User: The target is a Bet v I/major latex protein domain-containing protein from Malvales, possibly just one domain of it. Where does this 94-residue minibinder sit?

Target: MFTHKPHHVHHTCYDKIQGCDLLEGEWGKVGTIISWRYVHDGKAKVSKQLVEAIDPSKNLTTFREIEGDQLKEYKSFVATLQASPKNKGSGSIVHWTVEYEKLHHGIAHPETLLQFLVDASKDIDAHLTQPN

Starting binder: MKDYLYKKSKGIDDDGLLDSIGFSIRDEDGYLLSIEIYKVDGGYKVYLYDSENDYEESKVVSLEEAFKKAKEFVKYFVDEDSDAYKAMLDLIKN

Predicted starting complex, target first:
């Protein structure tokens, strides 16, 4: 969903993802620029991200923050999603990696943002695997 | 000039435990050192790299032992009162 149909994400976890717009390129393609509206730490936030890499053989997609609220704290911020079906049971193996440089030493590590990405993935996974 | 590059990862099935953390010191010529700690079956593995392309891969150890190995590695390159060492300590305490 995040890689190929990100504009559908807000339908499954609206309390976290408020919207997604294509600014440039095509959905599911490297070089695409996406605008995200989301709620994190009780605040409405925006991100403009470049789809920097897609590796279908590893189910990896890399998003680079190019403008938005994360760059108020981080000199660089890159998020990589790896998602695959489980070999056993239902649902997906979902793994988020964030790579970042802090603007200065007093900036906190992005613990709540990493948890937000995981929690949004849980909501999407639970929705997709529910019998409803 | 030195930059600190951080890496953190987390999976959907974890009860709030980190899957991995990474710390690198970088300058204009490349990485001076890099540390990665990964959760694996039965514990953690530590990967240590320096600018000479030497690297060390640990056996599976506890998280506490992984942090100890990371601290010992960085102390070989920087003083304990350096900004670099403090940056690593701040990362691993969380």
């Amino acid at each position: 969903m995040f890689t190929h149909k990100p504009h559908h994400v807000h339908h499954t976890c609206y309390d976290k993802i408020q919207g997604c717009d294509l600014l440039e390129g095509e959905w599911g393609k490297v070089g695409t620029i996406i605008s995200w509206r989301y709620v994190h730490d009780g605040k409405a936030k925006v991100s403009k991200q470049l789809v920097e890499a897609i590796d279908p053989s590893k189910n990896l997609t890399t998003f680079r923050e190019i403008e938005g609220d994360q760059l108020k704290e981080y000199k660089s911020f890159v998020a990589t999603l790896q998602a695959s079906p489980k070999n056993k049971g239902s649902g997906s193996i979902v793994h988020w990696t964030v790579e970042y440089e802090k603007l200065h030493h007093g900036i906190a590590h992005p613990e709540t943002l990493l948890q937000f990405l995981v929690d949004a993935s849980k909501d999407i996974d639970a929705h997709l695997t529910q019998p409803n | 000039m030195k930059d600190y590059l951080y890496k953190k990862s987390k999976g959907i099935d974890d009860d709030g435990l980190l899957d991995s953390i990474g710390f690198s010191i970088r300058d204009e010529d490349g990485y001076l050192l890099s540390i990665e700690i990964y959760k694996v079956d039965g514990g953690y593995k530590v990967y240590l790299y320096d600018s000479e392309n030497d690297y060390e891969e640990s056996k599976v150890v506890s998280l506490e032992e992984a942090f100890k190995k990371a601290k010992e590695f960085v102390k070989y390159f920087v003083d304990e009162d350096s900004d670099a060492y403090k940056a690593m300590l701040d990362l691993i305490k969380n």

Expert: It lies along the target strand from Val94 to Tyr100, beside the His109 loop and the helix carrying Leu114 and Val118. Binder residues Tyr6, Lys8, Lys10 and Ile12 pair with that strand through backbone hydrogen bonds. All structures and outcomes here are computed, so real binding may differ.

User: What does the binder edit Ile12Phe do?

Expert: The predicted effect is neutral. Like isoleucine, phenylalanine bonds to the target's Val94 backbone and touches Val94, Ser121 and Lys122. It also reaches Asp125, to no evident benefit, so the starting design remains the incumbent, the best so far.

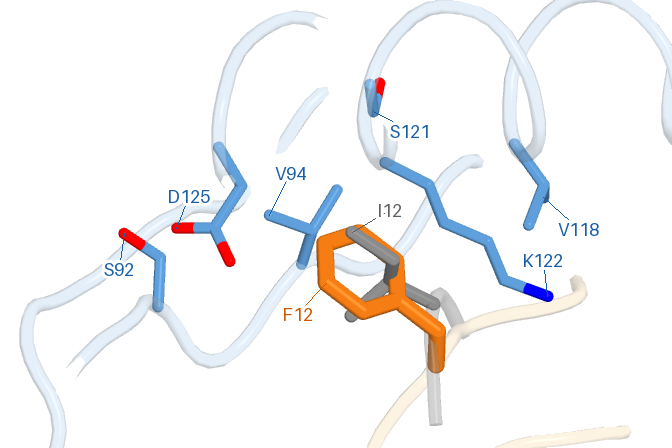
Ile12Phe near target Val94, Ser121, Lys122 and Asp125, with the old side chain gray, the new one orange and target residues blue. Dashes in these pictures mark polar contacts in a single prediction; a bond that most other predictions lack is treated as absent in the text.

User: And Asp19Phe, on the binder's second strand?

Expert: This variant is predicted to bind about as well. The aspartate's hydrogen bond to target His95 disappears and phenylalanine finds no lasting partner, while binder Leu18 now touches His95. That bond seems dispensable, but the edit is not kept.

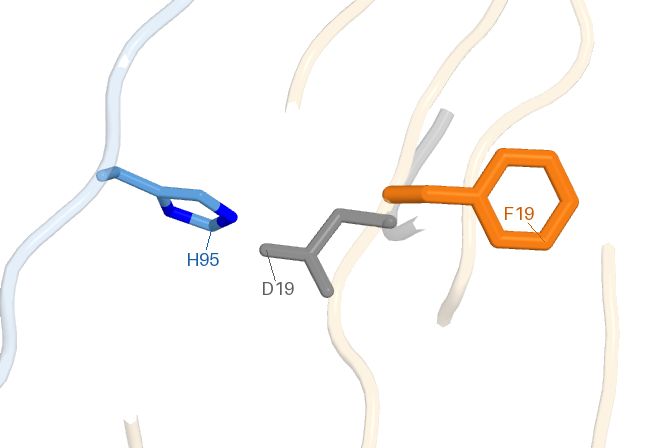
Asp19Phe beside target His95.

User: What about Gly11Ala, in the pairing strand?

Expert: The modelled interaction hardly changes. Glycine only grazes target Val94, His95 and Val118, whereas alanine's methyl group rests against His95. It fits, but is not carried forward.

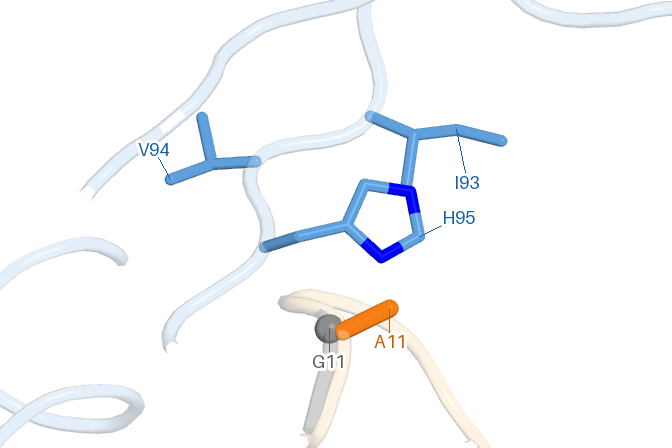
Gly11Ala with target Ile93, Val94 and His95.

User: How does Tyr6Arg fare?

Expert: It is predicted to bind far worse. Tyrosine lies against target Tyr100, Lys102 and His109, and with arginine the binder has no reliable placement. A flexible, charged side chain probably cannot replace the ring's broad surface.

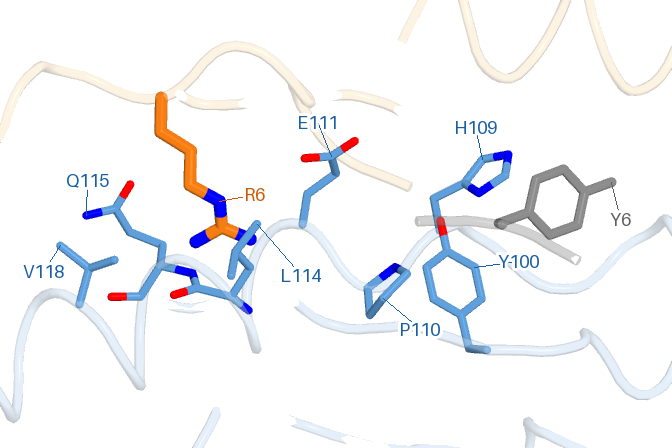
Tyr6Arg laid onto the earlier design's pose, with target Tyr100, His109 and residues from Pro110 to Val118.

User: And Tyr6Ile?

Expert: The predicted effect is strongly negative. Isoleucine keeps the backbone bond and contact with target Tyr100 but misses Lys102 and His109. Elsewhere, binder Ser9 gains a hydrogen bond to Thr97, while binder Lys10 and Arg26 lose their bonds to Gln115 and Glu101. Being hydrophobic is apparently not enough here.

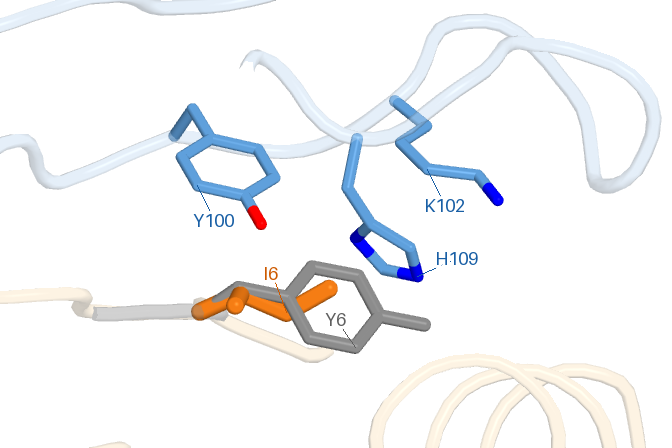
Tyr6Ile with target Tyr100, Lys102 and His109.

User: What happens with Tyr6Ser?

Expert: The modelled interaction gets much weaker, and no dependable binding arrangement emerges. Serine has a hydroxyl, like tyrosine, but presumably lacks the reach to cover target Tyr100, Lys102 and His109.

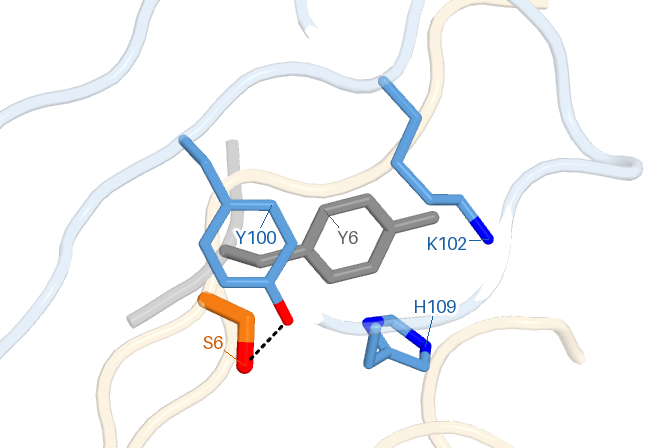
Tyr6Ser with target Tyr100, Lys102 and His109.

User: What about Leu91Lys, in the binder's second helix?

Expert: That variant is predicted to bind worse. Leucine only brushes target His109, whereas lysine forms a salt bridge with Glu101. Binder Arg26 switches from Glu101 to Glu99, binder Leu5 and Ser24 also engage Glu99, and binder Lys10 loses its bond to Gln115. The rearrangement may cost more than the new bridge provides.

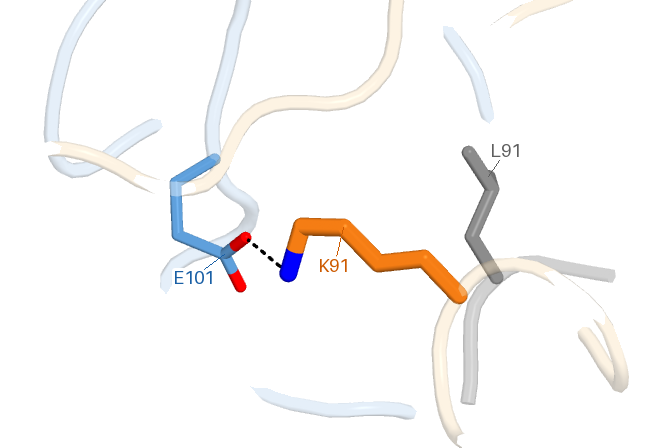
Leu91Lys near target Glu101, with the old binder laid onto the new pose.

User: And Gly16Phe?

Expert: Predicted binding stays about the same. Neither residue holds a contact with the target from this binder loop, so the edit is left behind.

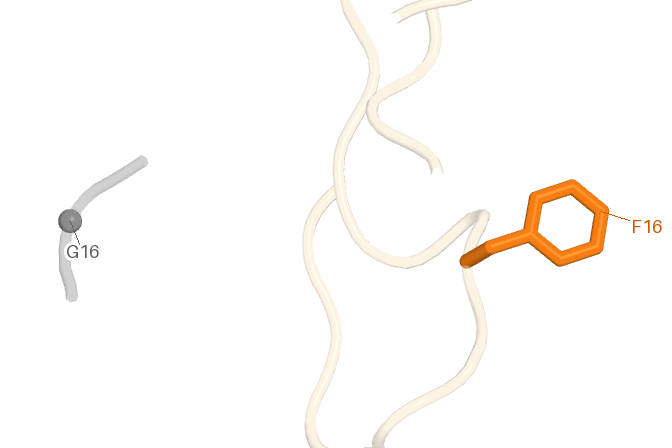
Gly16Phe with the old binder laid onto the new pose and no target residue close enough to draw.

User: How does Tyr6Lys do?

Expert: Its predicted effect is heavily negative, leaving the binder's position uncertain. Lysine offers length but no flat face for target Tyr100 and His109, and its charge may be unwelcome beside Lys102.

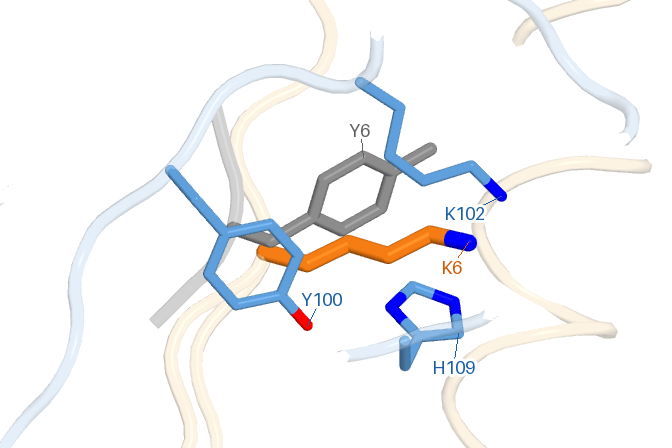
Tyr6Lys laid onto the earlier design's pose, with target Tyr100, Lys102 and His109.

User: What does Lys8Arg do?

Expert: The modelled interaction gets stronger, and this variant becomes the incumbent. Arginine preserves lysine's backbone bond to target Val98, its contact with His109 and its salt bridge with Glu111. Its close contacts shift from Glu111 toward Tyr100, while binder Asp90 loses a hydrogen bond to His109. With the charge unchanged, a better fit against the surface is the likely gain.

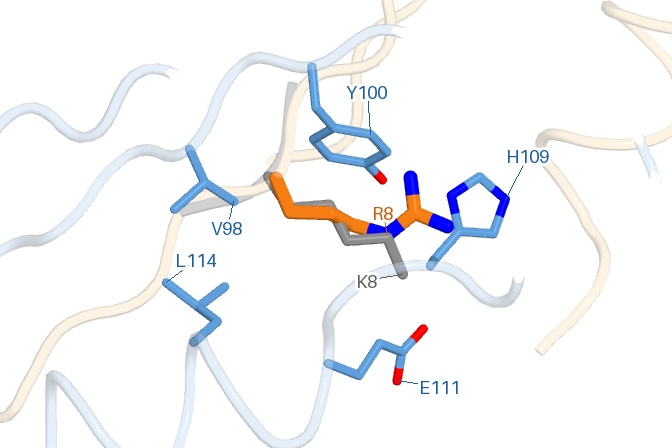
Lys8Arg among target Val98, Tyr100, His109, Glu111 and Leu114.

User: And Tyr6Val on this incumbent?

Expert: It is predicted to bind much worse. Valine keeps the backbone bond and touches target Tyr100 and His109, but loses Lys102, and binder Leu5 comes away from Glu101. Although valine suits strands, it seems too small to stand in for the ring.

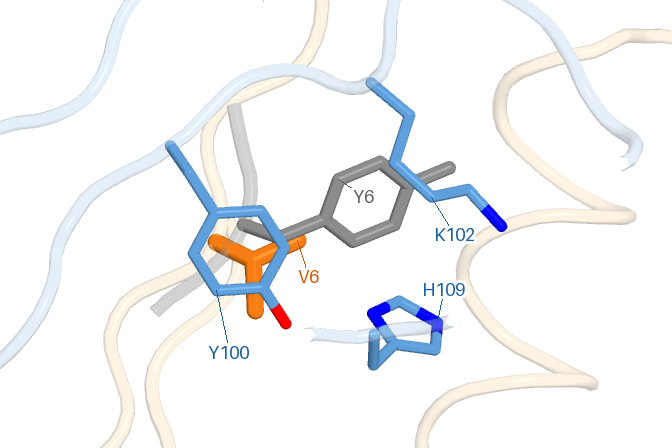
Tyr6Val with target Tyr100, Lys102 and His109.

User: What about Lys10Phe?

Expert: The predicted effect is negative. Both residues bond to the target's Trp96 backbone and touch Leu114 and Val118. Phenylalanine adds contact with Trp96 and Leu117 but gives up lysine's hydrogen bond to Gln115. Binder Arg8 now meets Leu114 and loses its Glu111 salt bridge, while binder Ser9 bonds to Thr97. The lost polar contacts, or the ring's bulk, may outweigh the additions.

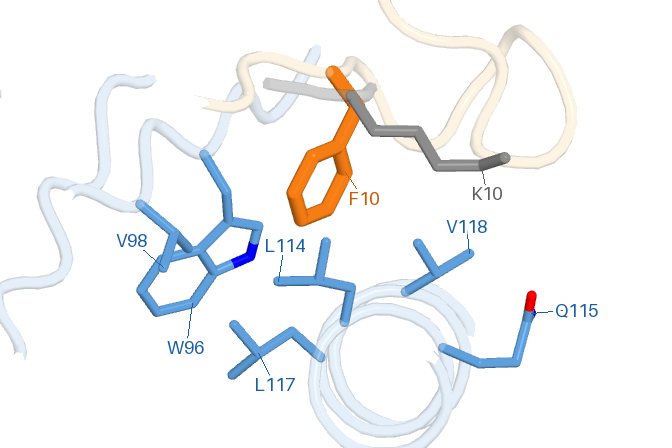
Lys10Phe among target Trp96, Leu114, Gln115, Leu117 and Val118.

User: How does Arg8Leu fare?

Expert: This variant is predicted to bind better and takes over as the incumbent. Leucine keeps the backbone bond to target Val98, but trades the salt bridge and the Tyr100 and His109 contacts for a seat against Pro110, Glu111 and Leu114. That largely nonpolar patch suggests fit matters more than charge here. Other shifts may contribute: binder Met1 engages target His105, and binder Asp3 leaves the like-charged Glu101.

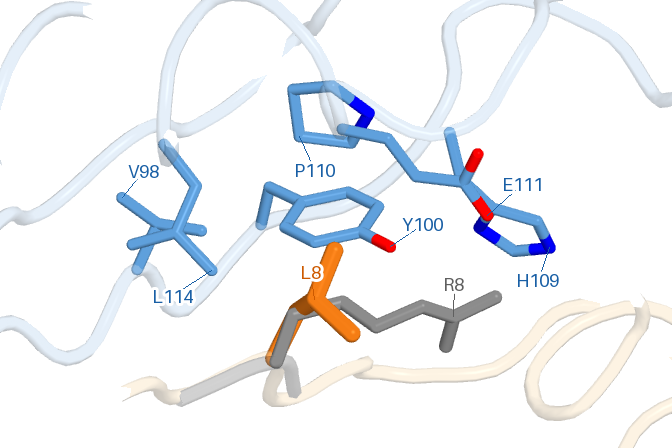
Arg8Leu among target Tyr100, His109, Pro110, Glu111 and Leu114.

User: And Ile25Leu?

Expert: The modelled interaction is essentially unchanged. Neither side chain engages the target from this spot on the binder's second strand, and the incumbent stands.

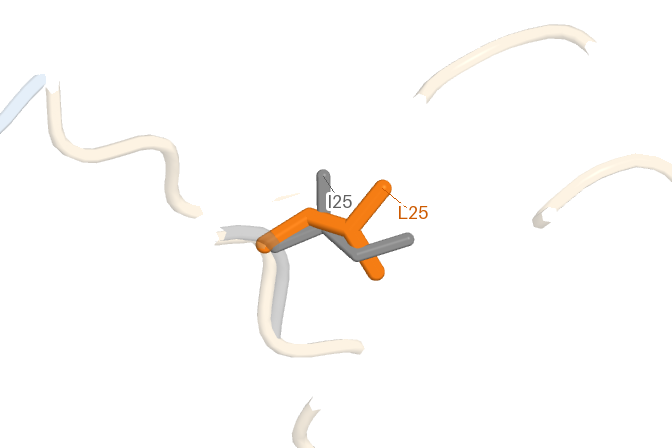
Ile25Leu, with no target residue near enough to draw.

User: What happens with Asp41Glu?

Expert: It is predicted to bind about equally well and is not adopted. Aspartate in this binder loop forms a salt bridge with target Lys88, which the longer glutamate does not maintain. That bridge probably contributes little.

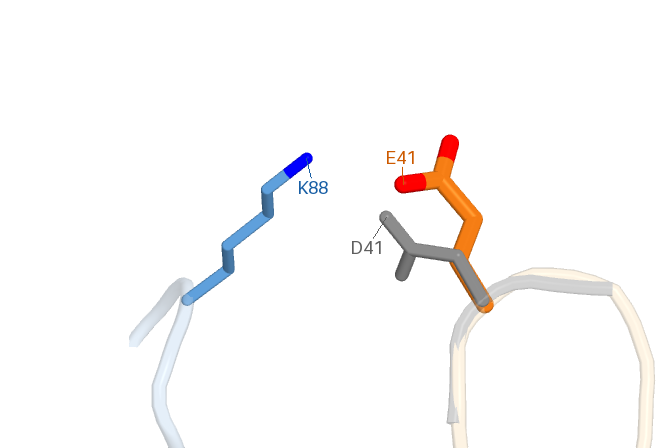
Asp41Glu near target Lys88.

User: What about Leu5Lys?

Expert: The predicted effect is negligible, so leucine stays. Leucine touches target Glu99, Tyr100 and Glu101, and lysine retains the two glutamates without forming a salt bridge to either. Binder Asp13 gains a backbone hydrogen bond to target Lys122, with no evident payoff.

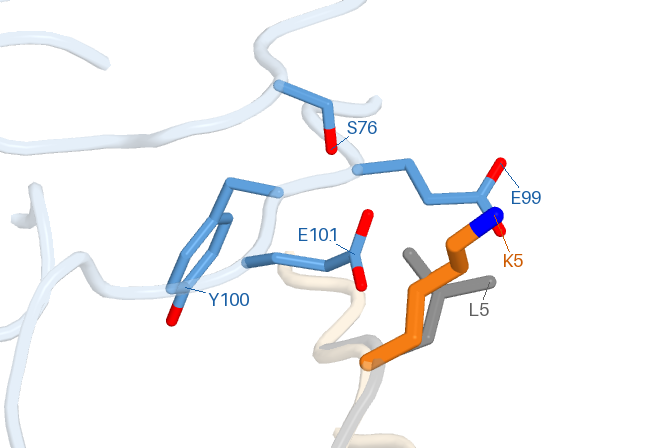
Leu5Lys with target Ser76, Glu99, Tyr100 and Glu101.

User: And Lys2Glu?

Expert: Modelled binding holds level, and the edit is set aside. Either residue only skims target His105 from the binder's opening loop, which probably explains why reversing the charge matters so little.

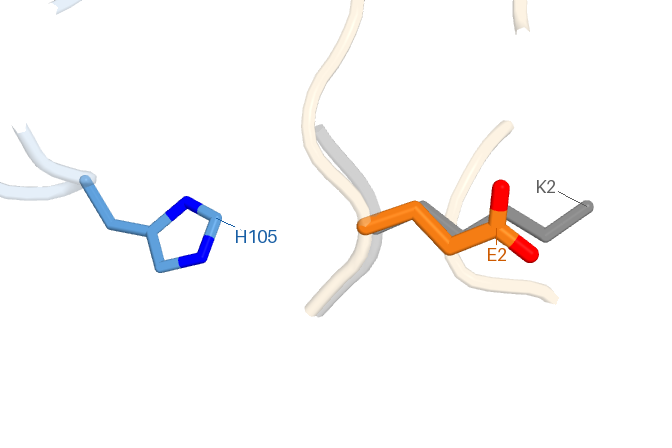
Lys2Glu near target His105.

User: Which design is best overall?

Expert: The Arg8Leu variant, which is predicted to bind far better than the start and has a confidently modelled interface. Its only net edit is Lys8Leu, reached by way of arginine.

Final binder: MKDYLYKLSKGIDDDGLLDSIGFSIRDEDGYLLSIEIYKVDGGYKVYLYDSENDYEESKVVSLEEAFKKAKEFVKYFVDEDSDAYKAMLDLIKN

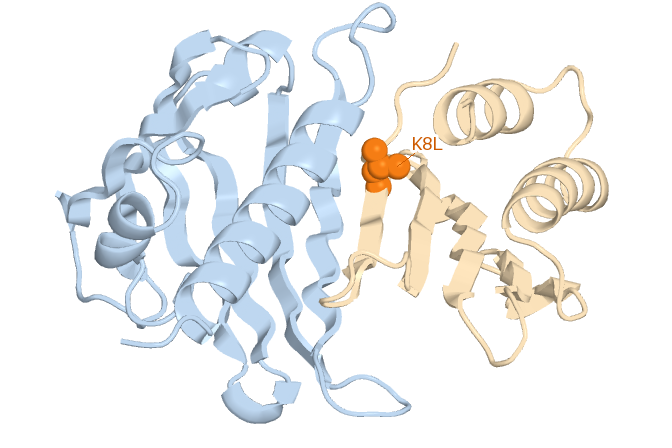
The final complex, with the target pale blue, the binder pale orange and the changed side chain, Leu8, as orange spheres.

User: So what does this target want from a binder?

Expert: The predictions favor a strand whose positions 6, 8, 10 and 12 pair with the backbone of target Tyr100, Val98, Trp96 and Val94.

At binder position 6 they favor tyrosine, spanning target Tyr100, Lys102 and His109. Small, branched and positively charged replacements all carry large predicted costs, though other aromatics are untested. Position 8 does best with leucine against target Pro110 and Leu114, followed by arginine and then lysine. At position 10, lysine beats phenylalanine, plausibly because it lies along target Leu114 and Val118 while bonding to Gln115. Position 12 accepts either hydrophobic residue tried, isoleucine or phenylalanine.

Binder positions 2, 5, 11, 16, 19, 25 and 41 tolerate their edits without benefit. The predictions argue against removing the Tyr6 ring, placing phenylalanine at 10 or lysine at 91, and assuming that an extra contact or salt bridge means tighter binding.